A phenylalanine lies in the middle of this binding site, on a strand of the target where two loops of a nanobody meet. The target is a Tat pathway signal sequence domain protein from Hyphomicrobiaceae, possibly just one domain of it. Every structure and outcome here is a computer's prediction, and none is a laboratory measurement.

The target reads: MLLLGLGTAVAEEGNIAIELNKLEAHDKDCRAYFVIDNKNDNSYETLKLDIVLFRPDGVIGQRFAVELAPLKAKKRTVKLFDVAGTACDEVGSFLINEVLECKADSGEVSDCLQDISVSSRTDNQLTK

The starting nanobody reads: QVQLAESGGGLVQAGGSLRLSCAASGRTFSNYVMGWFRQAPGKERDFVAGISQFGDETYYADSVKGRFTITRDNYKNTLYLQMDSLKPEDTAVYYCKGVLPMRPAGVPLDVWGQGTLVTVSS

In silico complex, binder last:
């Protein structure tokens, strides 16, 4: 198959793969499990995201600034976040609206949103 | 996790002004919804003002609306409270508070500063 000029032999889509793996009730909160596969040779010291939570009816519910780093080079990492005061049936979807800050061990990175791919194993979407 | 330290408290005459600062350590300040609370002697800690992570929404207790202004500088990792037209009933220890509404598991939901005393004399 043809390899495109942007890809290495190991990647054809974004090299920071973020998967919404599970939503689980935790007290009065909704615990979200993210599996993050950093396929880059860079480790990330900062990966700060502007995340919008939509209600199931599609109305914007909340907006968060969330830190996903540290992320080691060439490694899958599981990050767990509790959405405070929110039951899981109040969660419709998550949108990565912007990358607020992205810093690798090599310095600032300006195109991190382009390098992120998103997926979900749940009925709730994760989009960018 | 963030640590918070308030400053700028002191003695001021009624009608005067005072500006409180809350300095945050670390790079995570911008992830926090921030607020000011106050506790007068013998009373519970009461909400004064709050501000979103992005600075675009602010909230005030009715008793301080129009007199107090909350702001934040995410570059300097600092929260501010400008207090104008001060009254003796504003006398209290003022605390800053940070809350993580999308919180990494195992990290506390909120964090408090140690407080700074404001005394308003008549």
């Amino acid at each position: 198959m043809l390899l495109l000029g942007l890809g290495t032999a190991v990647a054809e889509e974004g090299n920071i793969a973020i998967e919404l793996n599970k939503l689980e009730a935790h007290d009065k909160d909704c615990r979200a499990y993210f599996v993050i596969d950093n396929k880059n040779d860079n480790s990330y010291e900062t990966l700060k995201l502007d995340i919008v939570l939509f209600r199931p009816d599609g109305v914007i519910g909340q907006r968060f600034a969330v830190e996903l780093a540290p992320l080691k080079a060439k490694k899958r990492t599981v990050k767990l976040f509790d959405v405070a005061g929110t039951a899981c049936d109040e969660v419709g979807s998550f949108l990565i609206n912007e990358v607020l800050e992205c810093k690798a061990d090599s310095g600032e990175v300006s195109d991190c949103l382009q390098d992120i791919s998103v997926s979900s194993r749940t009925d709730n979407q994760l989009t960018k | 996790q963030v640590q918070l330290a308030e400053s700028g408290g002191g003695l001021v005459q009624a009608g005067g002004s005072l500006r409180l600062s809350c300095a945050a350590s670390g790079r995570t300040f911008s992830n926090y919804v921030m607020g000011w609370f106050r506790q007068a002697p013998g009373k519970e800690r009461d909400f004064v003002a709050g501000i979103s992570q992005f600075g675009d929404e602010t909230y005030y207790a009715d008793s301080v609306k129009g007199r107090f202004t909350i702001t934040r500088d995410n570059y300097k990792n600092t929260l501010y409270l400008q207090m104008d037209s001060l009254k003796p009933e504003d006398t209290a220890v003022y605390y800053c508070k940070g809350v993580l509404p999308m919180r990494p598991a195992g990290v506390p939901l909120d964090v408090w500063g140690q407080g700074t005393l404001v005394t308003v004399s008549s």

Numbering runs sequentially along each chain, with no antibody scheme. Our phenylalanine is target Phe64. The binder's CDR1 loop meets target Lys48 and Ala65, while CDR2 covers Phe64 and pairs binder Asp56 with target Arg63. CDR3 reaches Phe64 too and hydrogen-bonds, backbone to backbone, with target Leu80, Asp82 and Ala84. Each mutant carries replacements in the binder and is compared with the parent sequence, the best design so far.

Binder Arg27, in CDR1, makes a backbone hydrogen bond with target Lys48. Does p.Arg27Gly damage predicted binding? It does; modelled binding suffers. The glycine keeps no steady contact with the target. Glycine allows the backbone unusual freedom, so this end of the loop may become too loose.

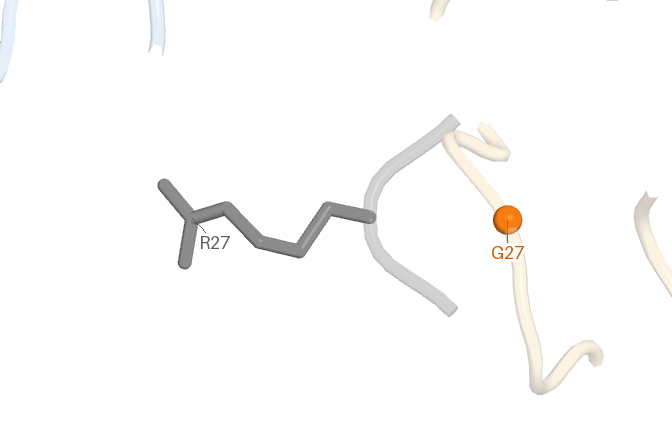
The p.Arg27Gly site, with the old binder laid onto the new pose and no target residue near enough to draw; close-ups show old side chains in gray, new ones in orange and target residues in blue. These views use one predicted model apiece and draw its polar contacts as dashes; the text follows the consensus of the predictions, so the two can differ.

In CDR3, binder Met102 nestles among target Phe34, Phe64, Val66 and Phe81. Would you expect p.Met102Phe to bind more tightly or more loosely than the parent sequence? Neither; it is predicted to bind about as well, and is not kept. The ring retains those neighbours and reaches target Val83 and Phe94, while binder Asn31 picks up target Val66. This hydrophobic pocket seems to accept either side chain, and extra contacts alone bring no gain.

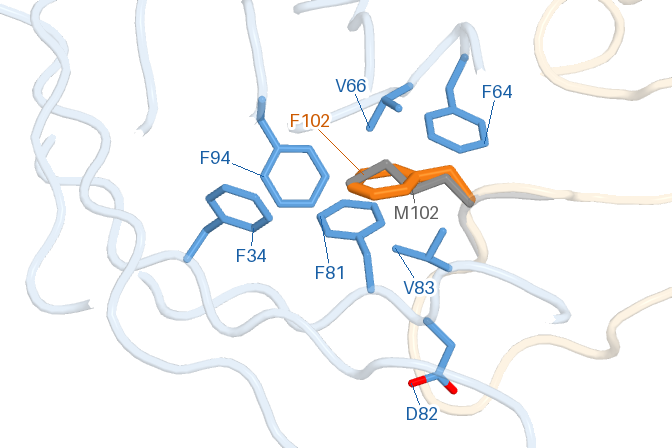
The p.Met102Phe replacement among target Phe34, Phe64, Val66, Phe81, Val83 and Phe94.

Further along CDR3, binder Ala105 rests against target Leu80, and their backbones share a hydrogen bond. Is predicted binding impaired by p.Ala105Met? Yes, it is impaired. Methionine preserves both interactions, but binder Arg103 loses its salt bridge to target Asp29 and ends up near the positive charge of target Arg31. The longer side chain probably disturbs its neighbour's charge pairing.

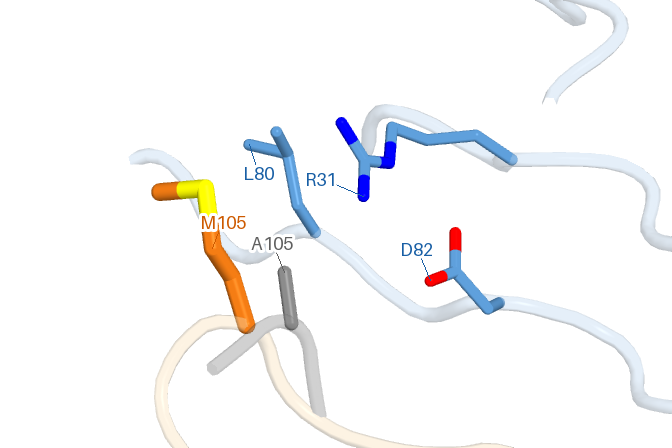
The p.Ala105Met replacement with target Arg31, Leu80 and Asp82.

Return to binder Arg27 and its backbone bond with target Lys48. Is p.Arg27His worth synthesizing if we want tighter binding? Probably not; computed binding looks unchanged, so the arginine stays. Histidine only grazes Lys48, which suggests that the hydrogen bond is dispensable. Glycine's trouble may instead come from having no side chain at all.

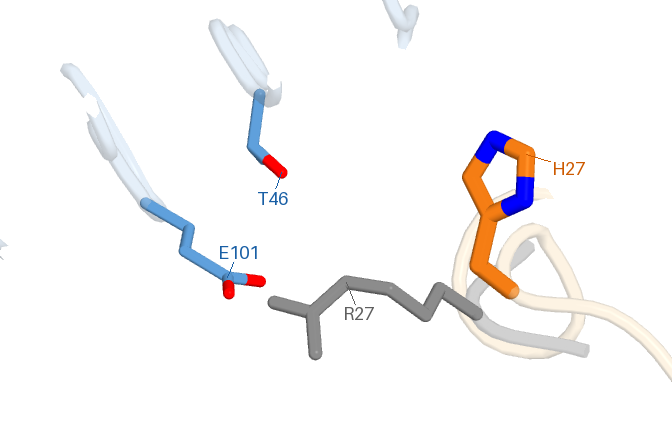
The p.Arg27His replacement with target Thr46 and Glu101.

Binder Met102 occupies the pocket of target Phe34, Phe64, Val66 and Phe81. Does p.Met102Tyr harm the modelled interaction? It does, severely, and the complex can no longer be placed with confidence. Tyrosine differs from the tolerated phenylalanine by just a hydroxyl. That polar group is likely hard to accommodate in a snug, oily pocket.

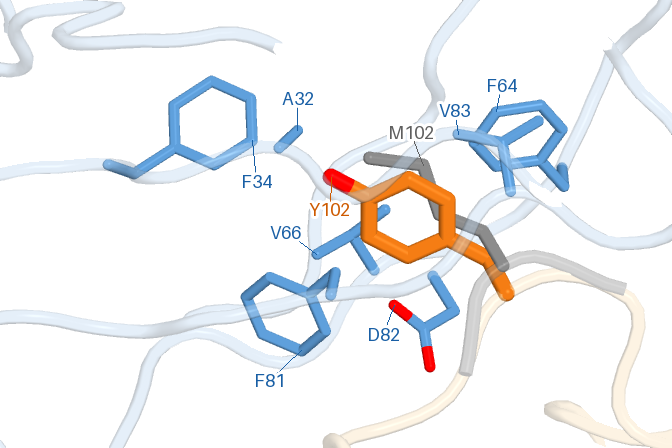
The p.Met102Tyr replacement near target Phe34, Phe64, Val66 and Phe81.

Binder Phe54, in CDR2, lies across target Asp50, Arg63, Phe64, Ala65 and Leu100, while binder Arg27 bonds to target Lys48. Does p.Arg27Tyr/p.Phe54Gly bind more tightly or more loosely? Far more loosely, by prediction, with no reliable pose. Stripping away such a broadly engaged ring is a plausible cause, but this mutant cannot separate the two replacements.

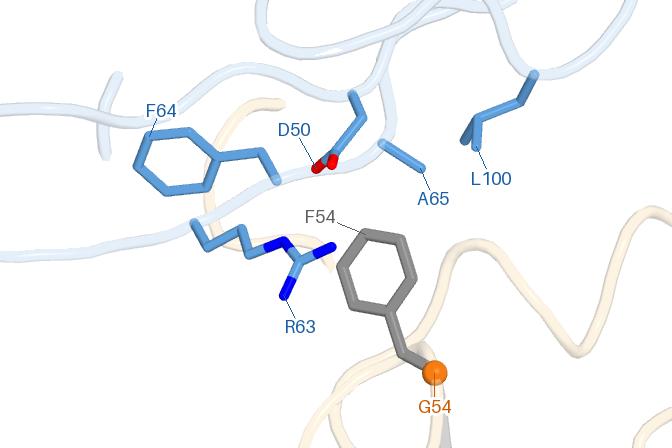
The p.Phe54Gly replacement with target Asp50, Arg63, Phe64, Ala65 and Leu100.

Binder Arg103 forms salt bridges with target Asp29 and Asp82, and also packs against Asp82 and bonds to its backbone. Binder Phe54 covers the patch around target Phe64. Is binding impaired by p.Phe54Tyr/p.Arg103Tyr? Yes, the predicted loss is large, and the binding arrangement becomes uncertain. A neutral tyrosine cannot replace arginine's charge beside the aspartates, though the added hydroxyl at position 54 could also be responsible.

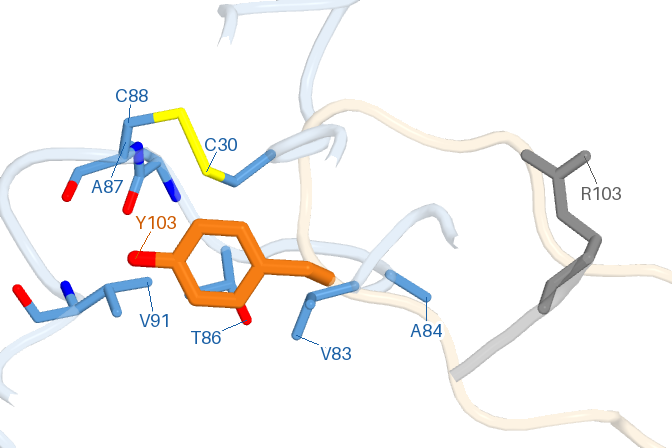
The p.Arg103Tyr replacement, with the mutant laid onto the earlier design's pose, near target Cys30, Val83, Ala84 and Thr86.

Binder Pro104 sits against the ring of target Phe81. Would p.Pro104Ser be worth making for a tighter grip? No, it is expected to bind much worse, and no dependable pose emerges. Proline offers a nonpolar surface and restrains the backbone, here between residues that hydrogen-bond to the target's strand. Serine presumably gives up both advantages.

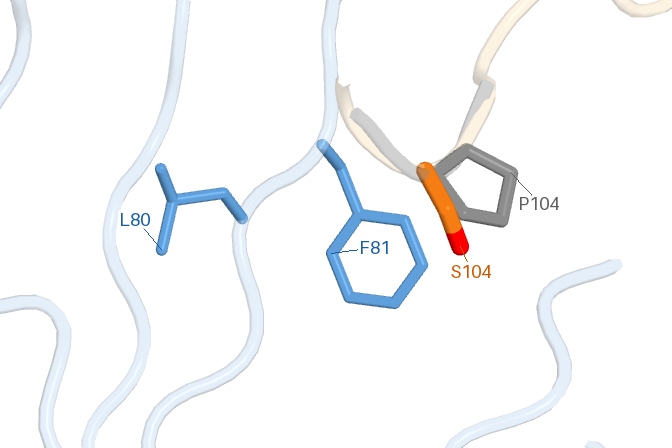
The p.Pro104Ser replacement beside target Leu80 and Phe81.

Binder Val33, in CDR1, has no lasting contact with the target. Does p.Val33Ile damage binding? It doesn't; predicted binding improves, and this mutant becomes the parent sequence. Isoleucine makes no steady contact either, but binder Met102 now reaches target Val83. The slightly larger side chain may support CDR3 from within the nanobody, an indirect effect that the contacts cannot confirm.

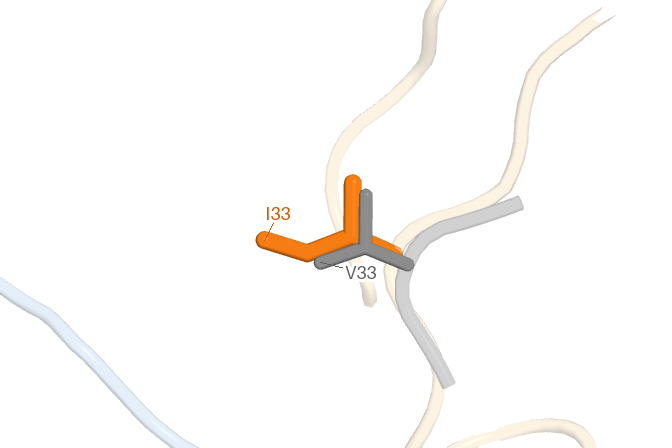
The p.Val33Ile replacement, with no target residue close enough to draw.

In CDR3, binder Gly106 just brushes target Arg31, and binder Leu109 brushes target Ala84. Which way does p.Gly106Leu/p.Leu109Gln move binding? Toward much looser binding in the prediction, which finds no trustworthy pose. Such faint contacts hardly explain it. The loop's shape may depend on glycine's flexibility, on leucine's packing within the binder, or on both.

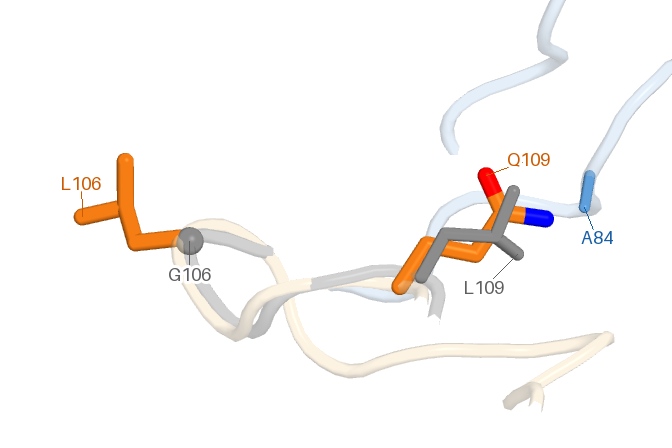
The p.Gly106Leu/p.Leu109Gln replacements with target Ala84.

Binder Asn31, in CDR1, touches target Ala65, and binder Pro104 leans on target Phe81. Is modelled binding impaired by p.Asn31Pro/p.Pro104Phe? Yes, heavily. The new proline still touches Ala65, and the phenylalanine meets target Lys79 as well as Phe81. Target Lys48 loses its bond with binder Arg27 and engages binder Thr28. Adding a proline to one loop and removing one from another could distort either, so the blame stays unassigned.

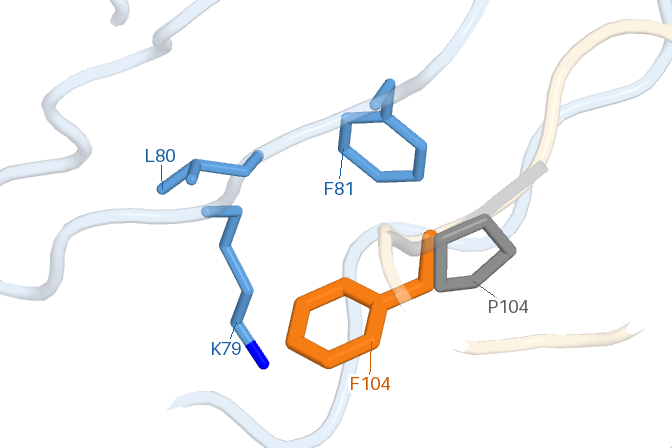
The p.Pro104Phe replacement with target Lys79, Leu80 and Phe81.

With Ile33 in the parent sequence, binder Met102 contacts target Phe34, Phe64, Val66, Phe81, Val83 and Phe94. Is p.Met102Phe worth synthesizing on this background? No, it is predicted to bind worse. The ring touches the same residues as the methionine, so the contacts leave the loss unexplained. A replacement that is neutral in one sequence need not be neutral in a close relative.

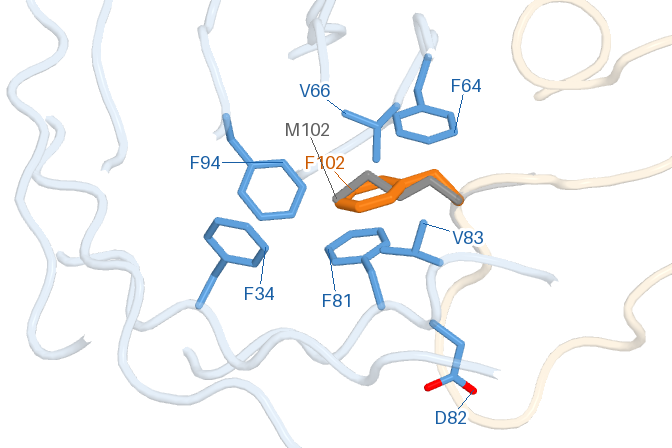
The p.Met102Phe replacement on the Ile33 background, among target Phe34, Phe64, Val66, Phe81, Val83 and Phe94.

Binder Asn31 touches only target Ala65, and binder Met102 fills the hydrophobic pocket. Does p.Asn31Leu/p.Met102Phe weaken binding? It doesn't; computed binding improves, and both replacements enter the parent sequence. Leucine stretches along target Ala65, Val66 and Glu67, while Phe102 keeps the methionine's partners. Binder Arg27 gains a hydrogen bond to target Thr46, and binder Gln53 loses one to the backbone of target Arg63.

Since Phe102 alone does worse on this background, the leucine makes the difference, probably by covering more of the strand with nonpolar surface. Whether it would do as well alongside Met102 is untested.

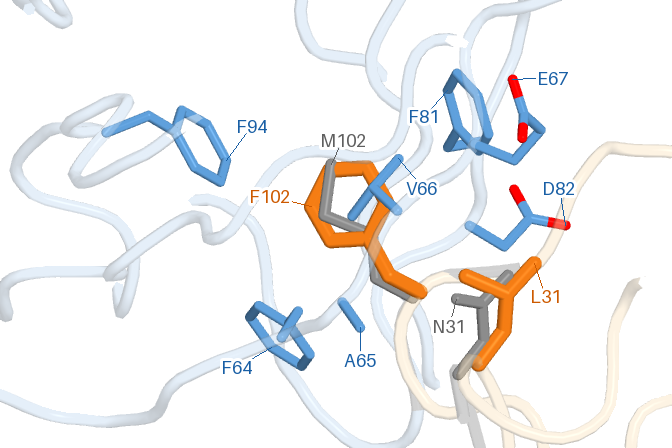
The p.Asn31Leu/p.Met102Phe replacements with target Phe64, Ala65, Val66, Glu67, Phe81 and Phe94.

The binder's own Leu100, in CDR3, makes only glancing contact with target Ala84. Would you expect p.Leu100Asn to bind more tightly or more loosely? More tightly, according to the prediction, so Asn100 is carried forward. The asparagine has no steady target partner, and binder Gln53 stops packing against target Ala65. Neither observation explains a gain; perhaps a small polar residue better suits the loop's conformation.

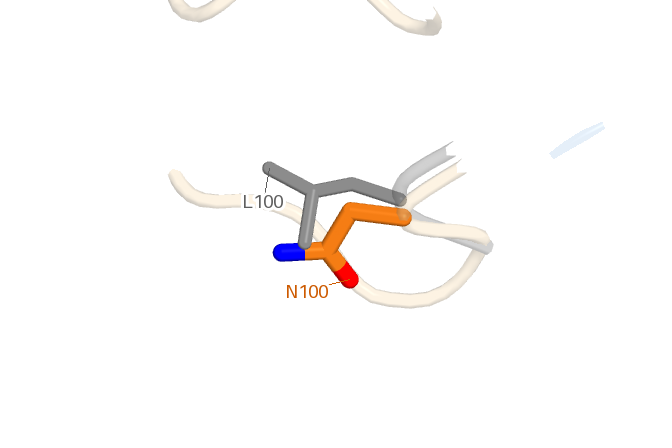
The p.Leu100Asn replacement, with no target residue close enough to draw.

Binder Leu31 now lies along target Ala65, Val66 and Glu67. Is binding impaired by p.Leu31Trp? Yes, the modelled impairment is large. Tryptophan keeps Glu67 and reaches target Lys48, but leaves Ala65 and Val66. Its broad ring system is probably too bulky to settle where leucine fits.

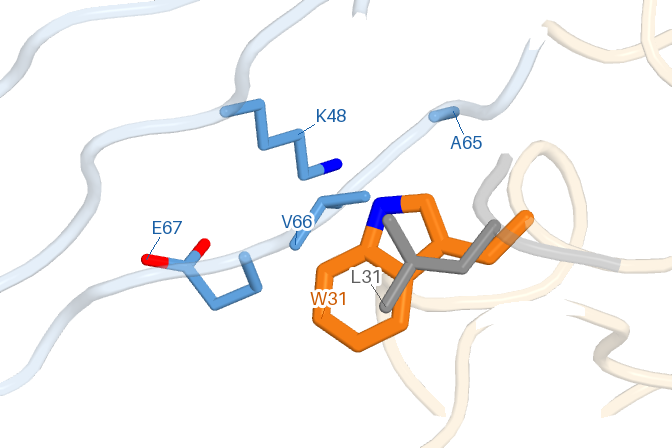
The p.Leu31Trp replacement with target Lys48, Ala65, Val66 and Glu67.

Binder Pro104 still packs against target Phe81. Does p.Pro104Gly merit synthesis as a tighter binder? No, its expected binding is weaker. Glycine merely skims target Leu80 and Phe81. As with serine, the likely cost is proline's stiffness and snug fit, though the contacts do not say why serine's loss is the larger.

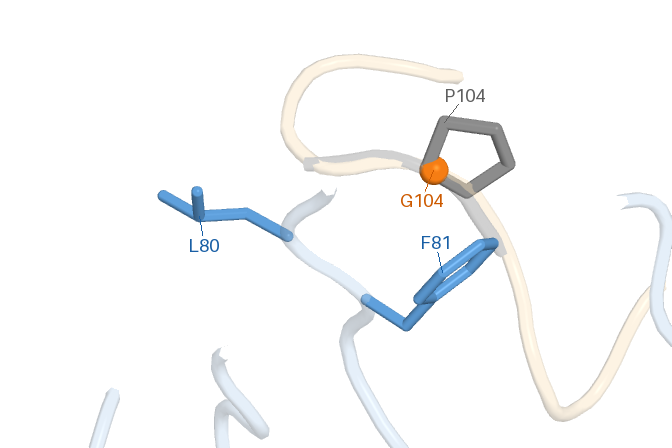
The p.Pro104Gly replacement beside target Leu80 and Phe81.

Binder Phe54 spans target Asp50, Arg63, Phe64, Ala65 and Leu100. Does p.Phe54Leu damage binding? It does; predicted binding suffers. Leucine holds on to target Leu100 alone, although binder Gln53 regains target Ala65. Being hydrophobic is apparently not enough here, and the patch seems to need the reach and flat face of a ring.

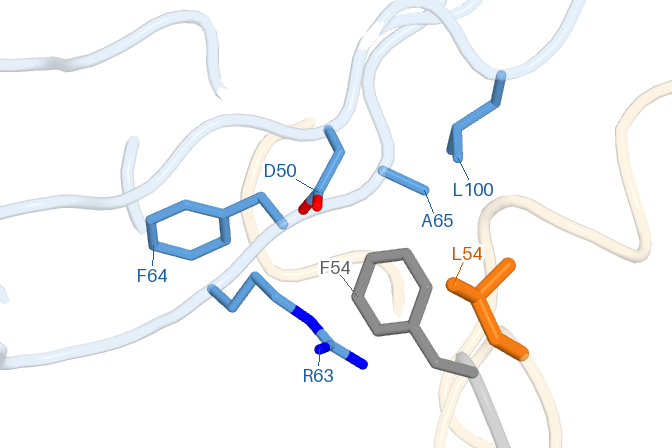
The p.Phe54Leu replacement with target Asp50, Arg63, Phe64, Ala65 and Leu100.

Binder Ala105 packs on target Leu80 and bonds to its backbone, while binder Gly106 lightly touches target Arg31 and Asp82. Does p.Ala105Met/p.Gly106Tyr bind more tightly or more loosely? More loosely, the prediction says. Methionine keeps Leu80 and adds target Arg31, and tyrosine finds no steady partner. Binder Arg103 loses its salt bridge to target Asp29, just as with p.Ala105Met alone. That points toward the methionine without clearing the tyrosine.

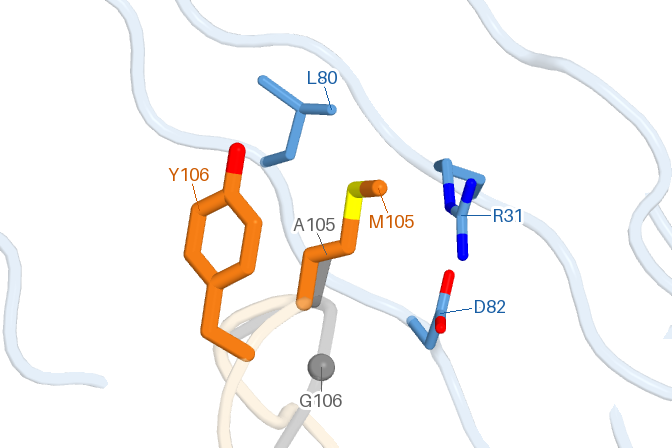
The p.Ala105Met/p.Gly106Tyr replacements with target Arg31, Leu80 and Asp82.

The best design overall is p.Asn31Leu/p.Val33Ile/p.Leu100Asn/p.Met102Phe. It is predicted to bind far better than the starting nanobody, with a confidently modelled interface.

Its sequence reads: QVQLAESGGGLVQAGGSLRLSCAASGRTFSLYIMGWFRQAPGKERDFVAGISQFGDETYYADSVKGRFTITRDNYKNTLYLQMDSLKPEDTAVYYCKGVNPFRPAGVPLDVWGQGTLVTVSS

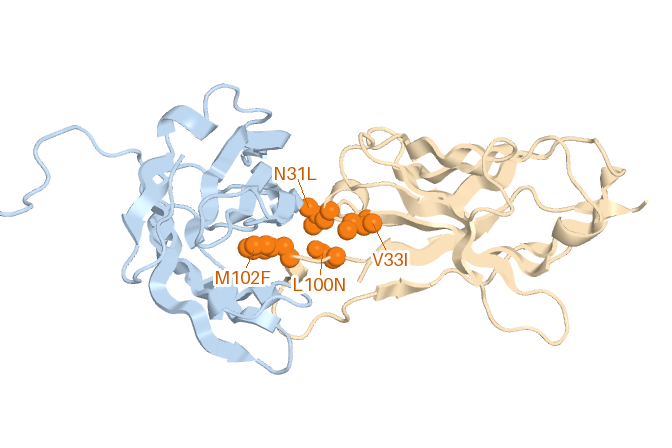
The whole final complex, with the target in pale blue, the binder in pale orange and the side chains that differ from the start as orange spheres.

So what does this target want from a binder? The predictions favor a hydrophobic side chain at binder position 102, in the pocket of target Phe34, Phe64, Val66, Phe81, Val83 and Phe94: methionine or, together with Leu31, phenylalanine. They favor a phenylalanine at 54 over the patch around target Phe64, and a medium-sized nonpolar residue at 31 along target Ala65 to Glu67. Ile33 and Asn100 help without steady target contact.

Along the target strand carrying Leu80 and Asp82, the favored CDR3 keeps its backbone hydrogen bonds, with proline at 104, a small alanine at 105 and Arg103 paired with target Asp29. Binder Ser30, Asp56 and Pro101 also hold the interface, at target Lys48, Arg63 and Phe64 respectively, but are never varied.

The predictions argue against a hydroxyl on the ring at 102, a smaller side chain at 54, tryptophan at 31, glycine at 27, extra bulk at 105 and any loss of Pro104. Replacing Arg103, Gly106 or Leu109 also looks risky, though that evidence comes only from double mutants.